# Designing a minibinder against a Eubacteriales phosphatase

The target is a phosphatase from Eubacteriales.

Target sequence: MIIYAKGDITKFDVDAIVNAANGFGYMGGKRCVTELHRGVAESIQFASKGAVEQLARAKCKTQPFFSYAPGDVFVTDAPNLVCRKVIHAVTMRSPGSKAKISNIIKLIPKIIATAEHLNIESVAVPLLGCGTGRLDTKVVQELLADNLISDKVTFYIVVSL

Starting binder: QSERERERDRRVEIAIDIAEEILVRNGFDEEDTRRILEEQEAAAREDPKGFLKFLKDFAEENDLEEEFADVFELLQ

Modelled complex:
Amino acid sequence: MIIYAKGDITKFDVDAIVNAANGFGYMGGKRCVTELHRGVAESIQFASKGAVEQLARAKCKTQPFFSYAPGDVFVTDAPNLVCRKVIHAVTMRSPGSKAKISNIIKLIPKIIATAEHLNIESVAVPLLGCGTGRLDTKVVQELLADNLISDKVTFYIVVSL
Amino acid sequence: QSERERERDRRVEIAIDIAEEILVRNGFDEEDTRRILEEQEAAAREDPKGFLKFLKDFAEENDLEEEFADVFELLQ
Repeated sequence: MIIYAKGDITKFDVDAIVNAANGFGYMGGKRCVTELHRGVAESIQFASKGAVEQLARAKCKTQPFFSYAPGDVFVTDAPNLVCRKVIHAVTMRSPGSKAKISNIIKLIPKIIATAEHLNIESVAVPLLGCGTGRLDTKVVQELLADNLISDKVTFYIVVSL
Repeated sequence: QSERERERDRRVEIAIDIAEEILVRNGFDEEDTRRILEEQEAAAREDPKGFLKFLKDFAEENDLEEEFADVFELLQ
């Protein structure tokens, strides 16, 4: 079941939120703890008081050359957030990369499988790859709406910050 | 440290410097790029073939294969 929503993804009362992640797990560092900046990762960094980035960095450091590939998913706890888990959907390897639709297509089934395996019943999902990744918002929104389908999970597609 | 080890380390160091220049001129943030590549350096010295594969993957992901051709040759 899919629901469209607006607002700050970090404030949704859901079991998990999806981060528009890079493969190194950077989410804006100390600057984004002291000031709210635009972007999904930066909003999570601010709301979590830096705690989610610490977990994401630790996960990424377990990977070859300290990064996940575009199209990978990894999970952290969600300290200082309303939700219980953060599902990190890797849209790009490094900060500053552009995203590719092909990687968004690969992420969708992994987000669903991850939520189902963790017995998560509600997930807020941003328009992946549309911020610094520069993907077309209407294209990504339609892709998510058509493919985020589960009998077990309610997905909230967050169409604005 | 053997001469072979010094030459390997020199090649890795040069490859990292060239990679940084390529990324910055293609719009990647200079501070982020330096921080990421500095974290890679020790692992790259320990496993230059793995580093080459990582750079090939990264270049493909960002449509920079042609830009990185000299880096690939240096690390082979």

All structures and binding effects here are computed rather than measured, and they could be mistaken.

## Helix 3 and its surroundings

With F58N/N62E, the binder's predicted hold on the target loosens sharply. In the starting design, helix 3 rests F58 against target R93 and S94, while N62 hydrogen-bonds to target S97. The variant has no reliable bound structure. Losing the ring's nonpolar surface is a plausible cause, though the longer side chain at 62 may contribute.

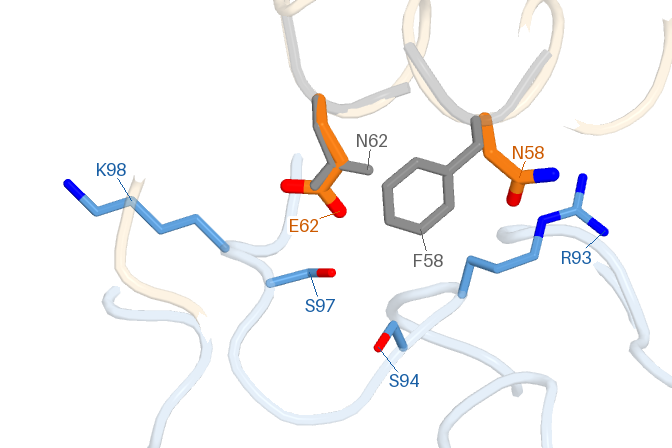
F58N/N62E overlaid on the earlier pose near target R93, S94, S97 and K98, with old side chains gray, new ones orange and target residues blue. These views use one predicted model apiece and draw its polar contacts as dashes; the description keeps to bonds found in a majority of the models.

If you make A44S/F58Q in the starting binder, predicted binding drops steeply. Binder A44 only grazes target F65, so suspicion falls again on F58. Glutamine is flexible and polar, probably a poor substitute for a flat ring lying along target R93.

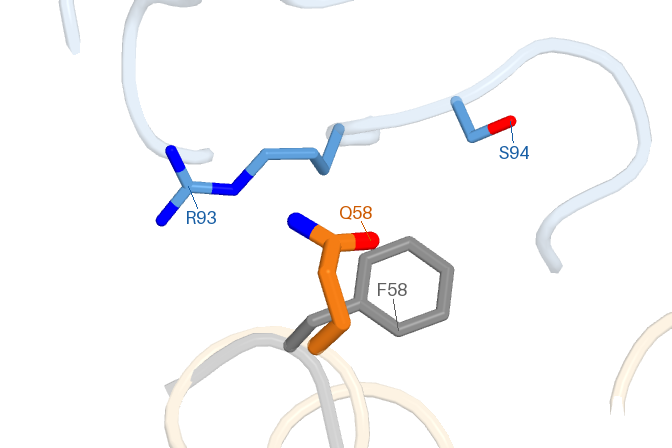
F58Q overlaid on the earlier pose, with target R93 and S94.

Against the target, the D47N/F54Y form is predicted to perform far better than the starting design, and it becomes the current lead. Binder loop residue 47 brushes target F65 both before and after. On helix 3, F54 lies against target F24, F65 and R93, and Y54 keeps the F65 and R93 contacts. Tyrosine preserves the ring and adds a hydroxyl, but no new hydrogen bond appears. The contacts do not explain the gain, and neither mutation can claim it alone.

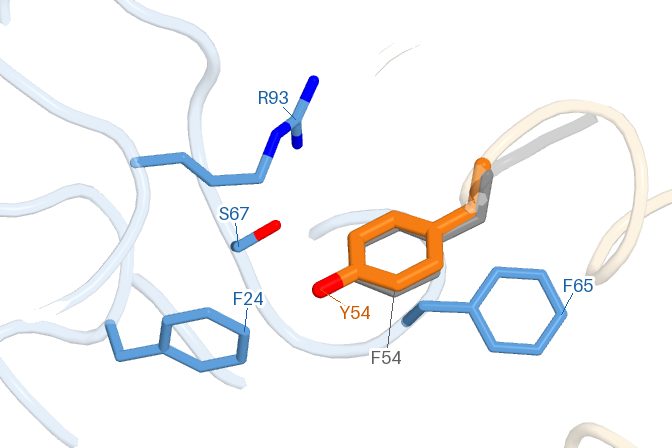
F54Y with target F24, F65, S67 and R93.

## Helices 1 and 2

What I18V/E41P does to predicted binding, relative to the current lead, is reduce it greatly. Neither I18 on binder helix 1 nor E41 on helix 2 touches the target steadily, so the damage is probably indirect. Proline lacks the backbone NH that a helix needs, and could distort the stretch carrying the binder's contact residues E39, Q40 and A43.

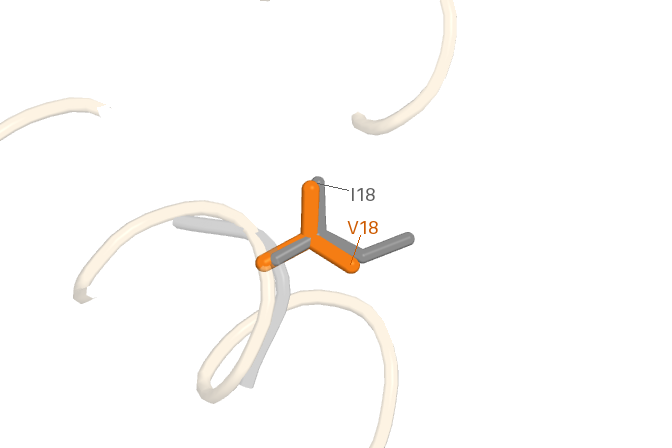
I18V, with no target residue close enough to draw.

With R11K/R35V, the computed hold is essentially unchanged, and the current lead stays. Binder position 11 makes no steady contact either way. R35 on helix 2 hydrogen-bonds to target Y26 and leans against it, whereas the short valine hardly reaches it. A hydrogen bond can evidently be dispensable, perhaps because water readily replaces it.

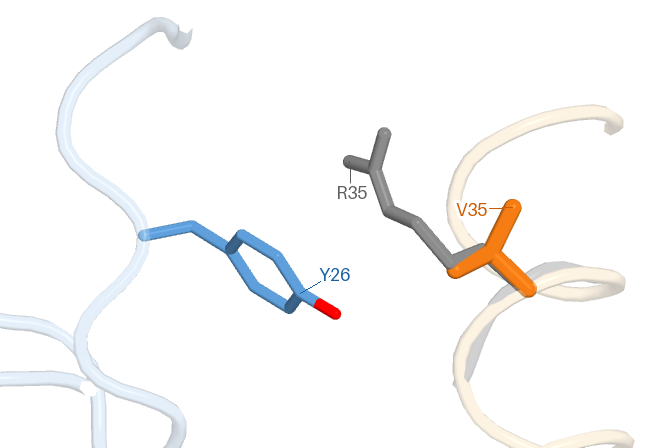
R35V with target Y26.

If you make D32N/R35M, predicted binding stays about where it is, so this pair is also left behind. Binder residue 32 skims target P95 in both forms. Methionine at 35 retains the contact with target Y26 but gives up the hydrogen bond, further evidence that arginine is optional here.

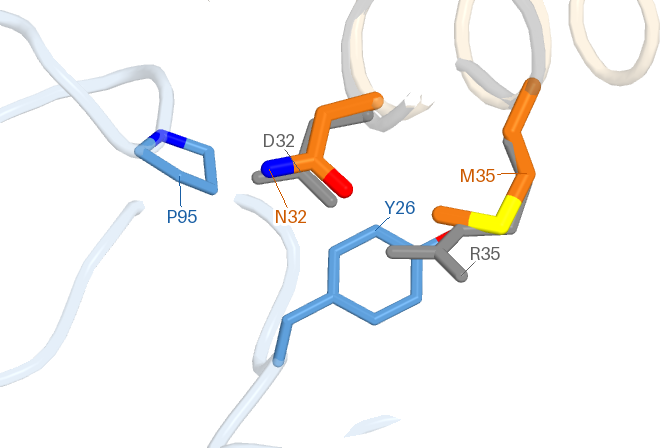
R35M and D32N with target Y26 and P95.

## Around target Y26, R57 and F65

The E39F/N62L form is predicted to perform far worse than the current lead. E39 on binder helix 2 hydrogen-bonds to target Y26 and forms a salt bridge with target R57. In the current lead, N62 hydrogen-bonds to the backbone of target K98. Neither nonpolar side chain can supply these bonds, and either loss could explain why the variant finds no dependable placement.

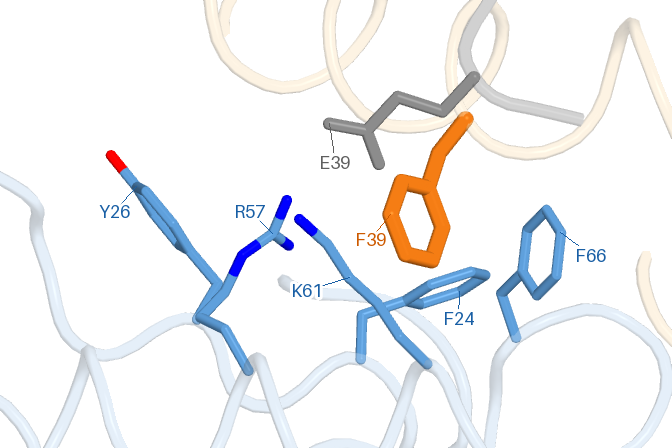
E39F with target F24, Y26, R57, K61 and F66.

The Q40F/Y54D variant greatly reduces predicted binding. Binder Q40 both lies against target F65 and hydrogen-bonds to its backbone, which a phenylalanine side chain cannot do. Y54D replaces the ring touching target F65 and R93 with a small charged group. Both mutations plausibly weaken the grip around F65.

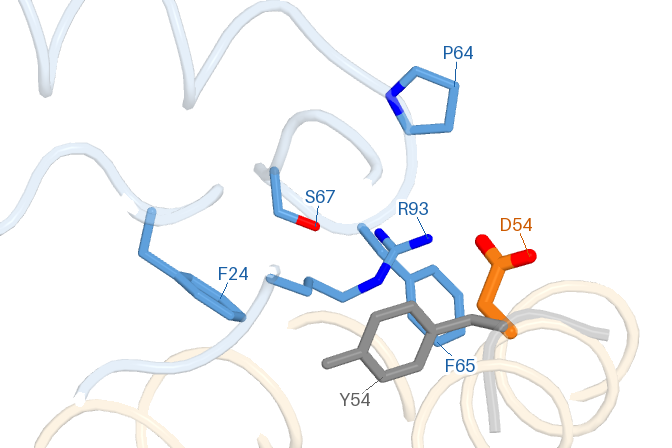
Y54D with target F24, P64, F65, S67 and R93.

With E39R/D57M, the modelled hold loosens greatly. Binder D57 has only a glancing contact with target R93. E39R is the likelier cause, since it removes the salt bridge and puts a positive charge near the positive target R57.

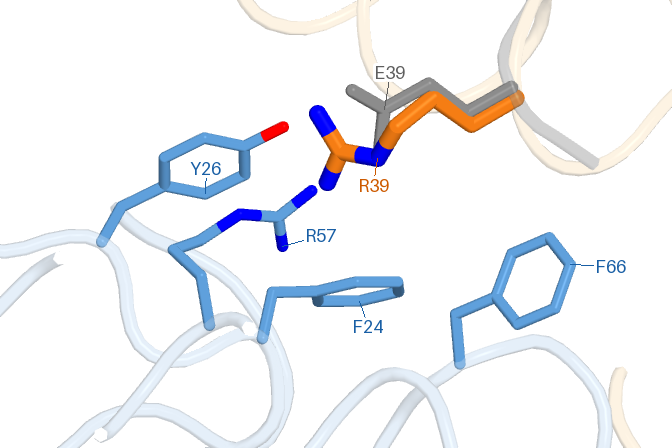
E39R overlaid on the earlier pose, with target F24, Y26, R57 and F66.

## The end of helix 3

If you make F58Y/E61L, predicted binding falls a long way. Binder F58 touches target R93 and S94 only lightly in the current lead. E61 does more: it sits against target P70, forms a salt bridge with R93 and makes a backbone hydrogen bond to K100. Leucine cannot keep the salt bridge, which may be enough to explain the result, so the effect of tyrosine at 58 remains uncertain.

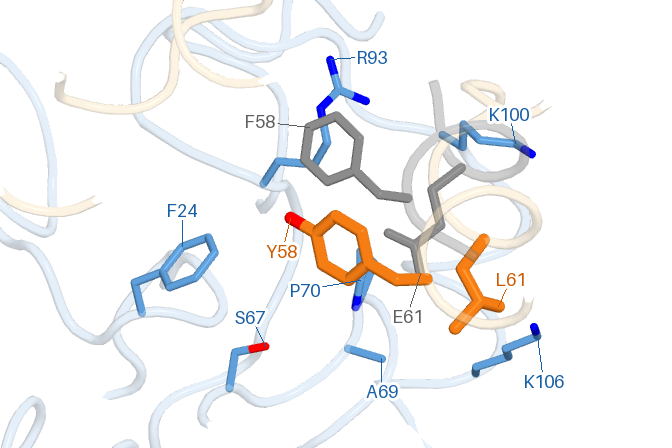
E61L and F58Y with target F24, S67, A69, P70, R93, K100 and K106.

Against the target, the D57E/E61N form is expected to fare far worse than the current lead. D57E keeps the charge at a marginal contact, while E61N shortens and neutralizes the binder's partner for target R93. An acid at 57 apparently cannot stand in for one at 61.

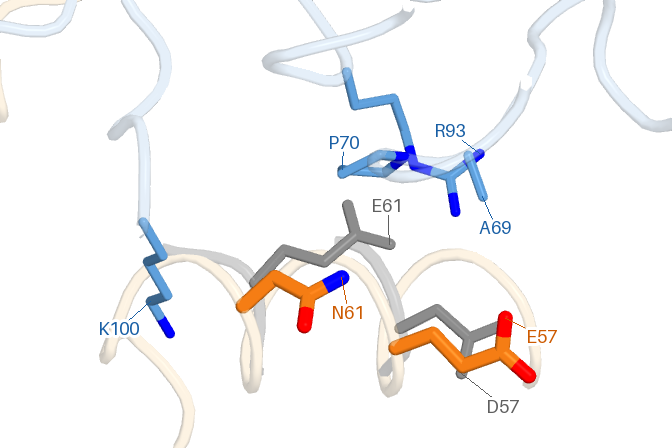
E61N and D57E overlaid on the earlier pose, with target A69, P70, R93 and K100.

What R35I/N62W does to computed binding is cut it severely. Binder position 35 has already tolerated valine and methionine, which points toward position 62. Tryptophan may be too bulky for the spot where asparagine meets the backbone of target K98.

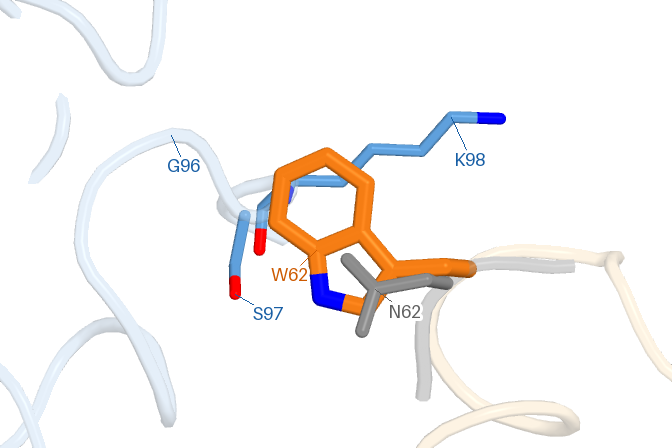
N62W overlaid on the earlier pose, with target G96, S97 and K98.

With A43S/E61N, the predicted hold is much weaker. A43 on binder helix 2 presses its methyl group against target F65, and serine makes that contact more polar. However, E61N again removes the salt bridge to target R93, so the cost of the serine itself is unknown.

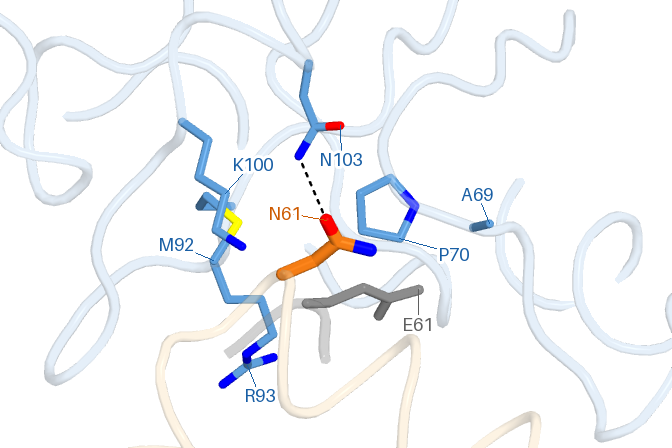
E61N with target A69, P70, M92, R93, K100 and N103.

## Helix 2 together with positions 61 and 62

If you make I36L/E39N, predicted binding goes down sharply. Binder I36 nestles against target F24 and Y26, and leucine offers the same volume in a different shape. Asparagine at 39 can still form hydrogen bonds but lacks the reach and charge of glutamate. Along with the phenylalanine and arginine results, this suggests that target R57 needs an acidic partner.

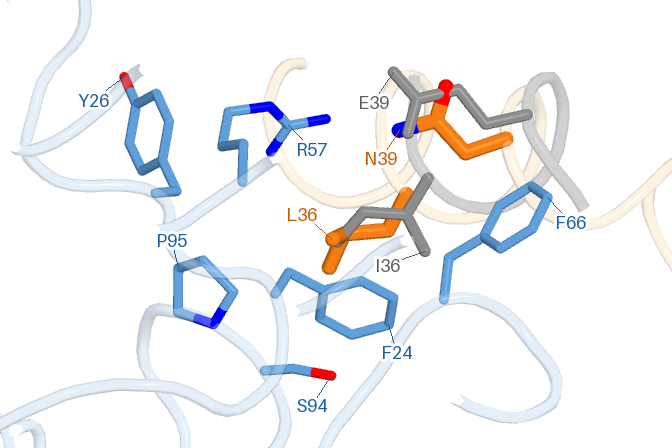
I36L and E39N with target F24, Y26, R57, F66, S94 and P95.

The A43G/N62R form performs far worse than the current lead in the predictions. Glycine removes the binder methyl group that touches target F65 and tends to destabilize helices. Arginine at 62 brings a long, positive side chain toward a target loop already carrying R93, K98 and K100. Either could be responsible.

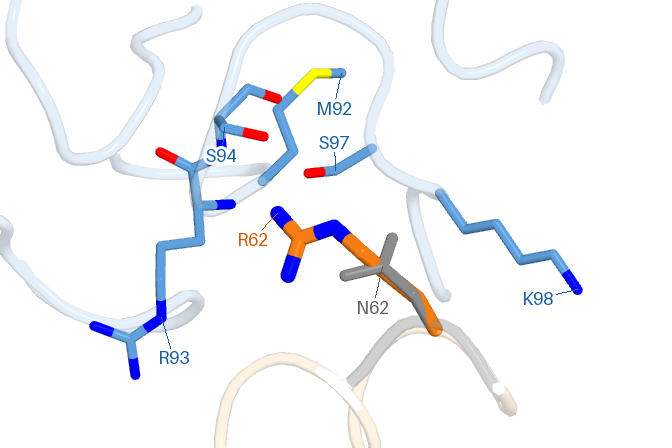
N62R overlaid on the earlier pose, with target M92, R93, S94, S97 and K98.

The Q40E/E61D variant lowers predicted binding substantially. These swaps look conservative, but glutamate at binder position 40 lacks the amide NH2 that probably donates the hydrogen bond to the backbone of target F65. Aspartate at 61 keeps the charge yet is a carbon shorter, and may fall short of target R93 and P70.

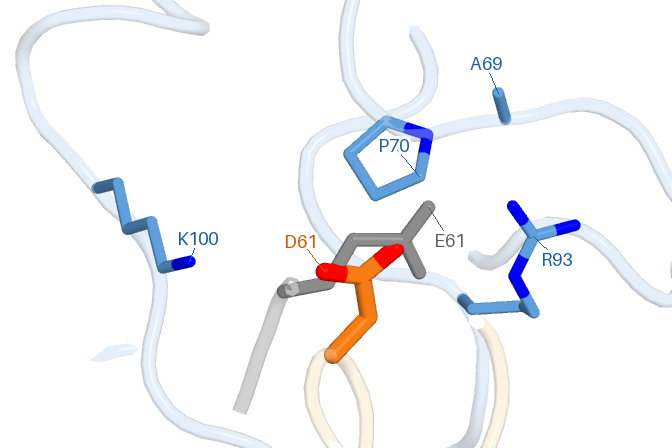
E61D with target A69, P70, R93 and K100.

With R35V/N62D, the predicted hold tightens, and this variant becomes the current lead. Binder V35 again makes little contact with target Y26. D62 keeps the hydrogen bond to the backbone of target K98 and also touches and hydrogen-bonds to S97, while binder E61 settles more closely against target R93. Because R35V made little difference alongside R11K, N62D is the likelier source of the gain. Aspartate preserves the size of asparagine and adds a charge suited to this basic loop. Glutamate may have been too long in F58N/N62E, or the loss of F58 may have masked any benefit.

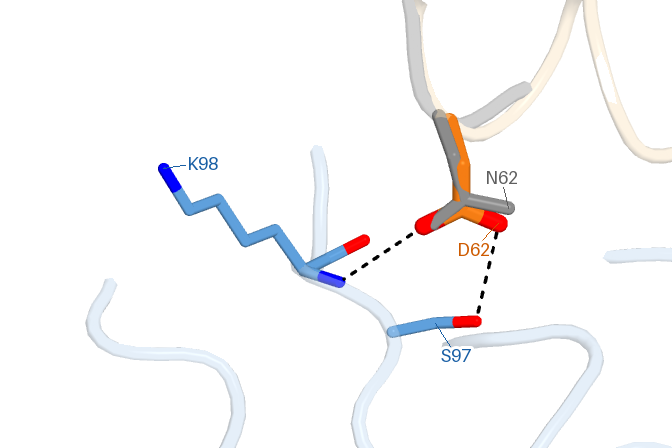
N62D with target S97 and K98.

## The whole interface

The best design overall carries R35V/D47N/F54Y/N62D. It is predicted to bind far better than the starting binder, and its interface is modelled with confidence.

Final binder: QSERERERDRRVEIAIDIAEEILVRNGFDEEDTRVILEEQEAAARENPKGFLKYLKDFAEEDDLEEEFADVFELLQ

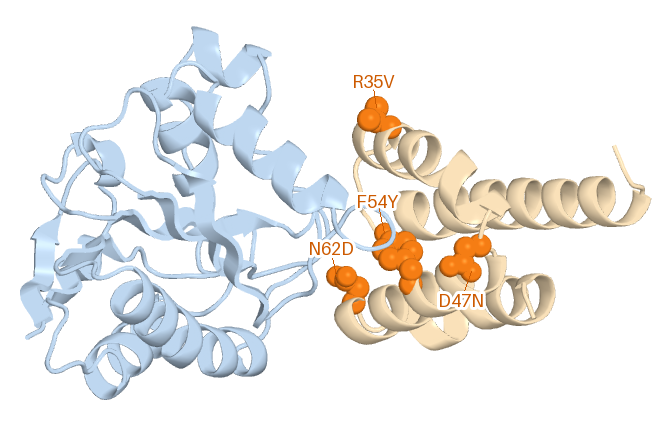
The final complex, with the target pale blue, the binder pale orange and side chains that differ from the start as orange spheres.

The predictions favor nonpolar surface against the target's aromatic residues. Binder I36 meets target F24 and Y26, while A43, F51 and Y54 gather around target F65, with Y54 also touching F24 and R93 in the final model. An amide at binder position 40 adds a hydrogen bond to the F65 backbone. Binder F58 lies along target R93 and S94, and F28 covers target P95 to S97, although F28 and F51 were never varied.

They also favor acids of particular lengths opposite the target's basic residues: binder E39 for R57 and Y26, E61 for R93, the short D62 for S97 and the K98 backbone, and the untested D63 for K100. Binder position 35 is comparatively forgiving.

Since mutations came in pairs, each warning is an inference. The predictions argue against removing the charge at binder position 39 or 61, shortening E61, putting bulky or positive side chains at 62, giving up the rings at 54 and 58, and placing proline within helix 2.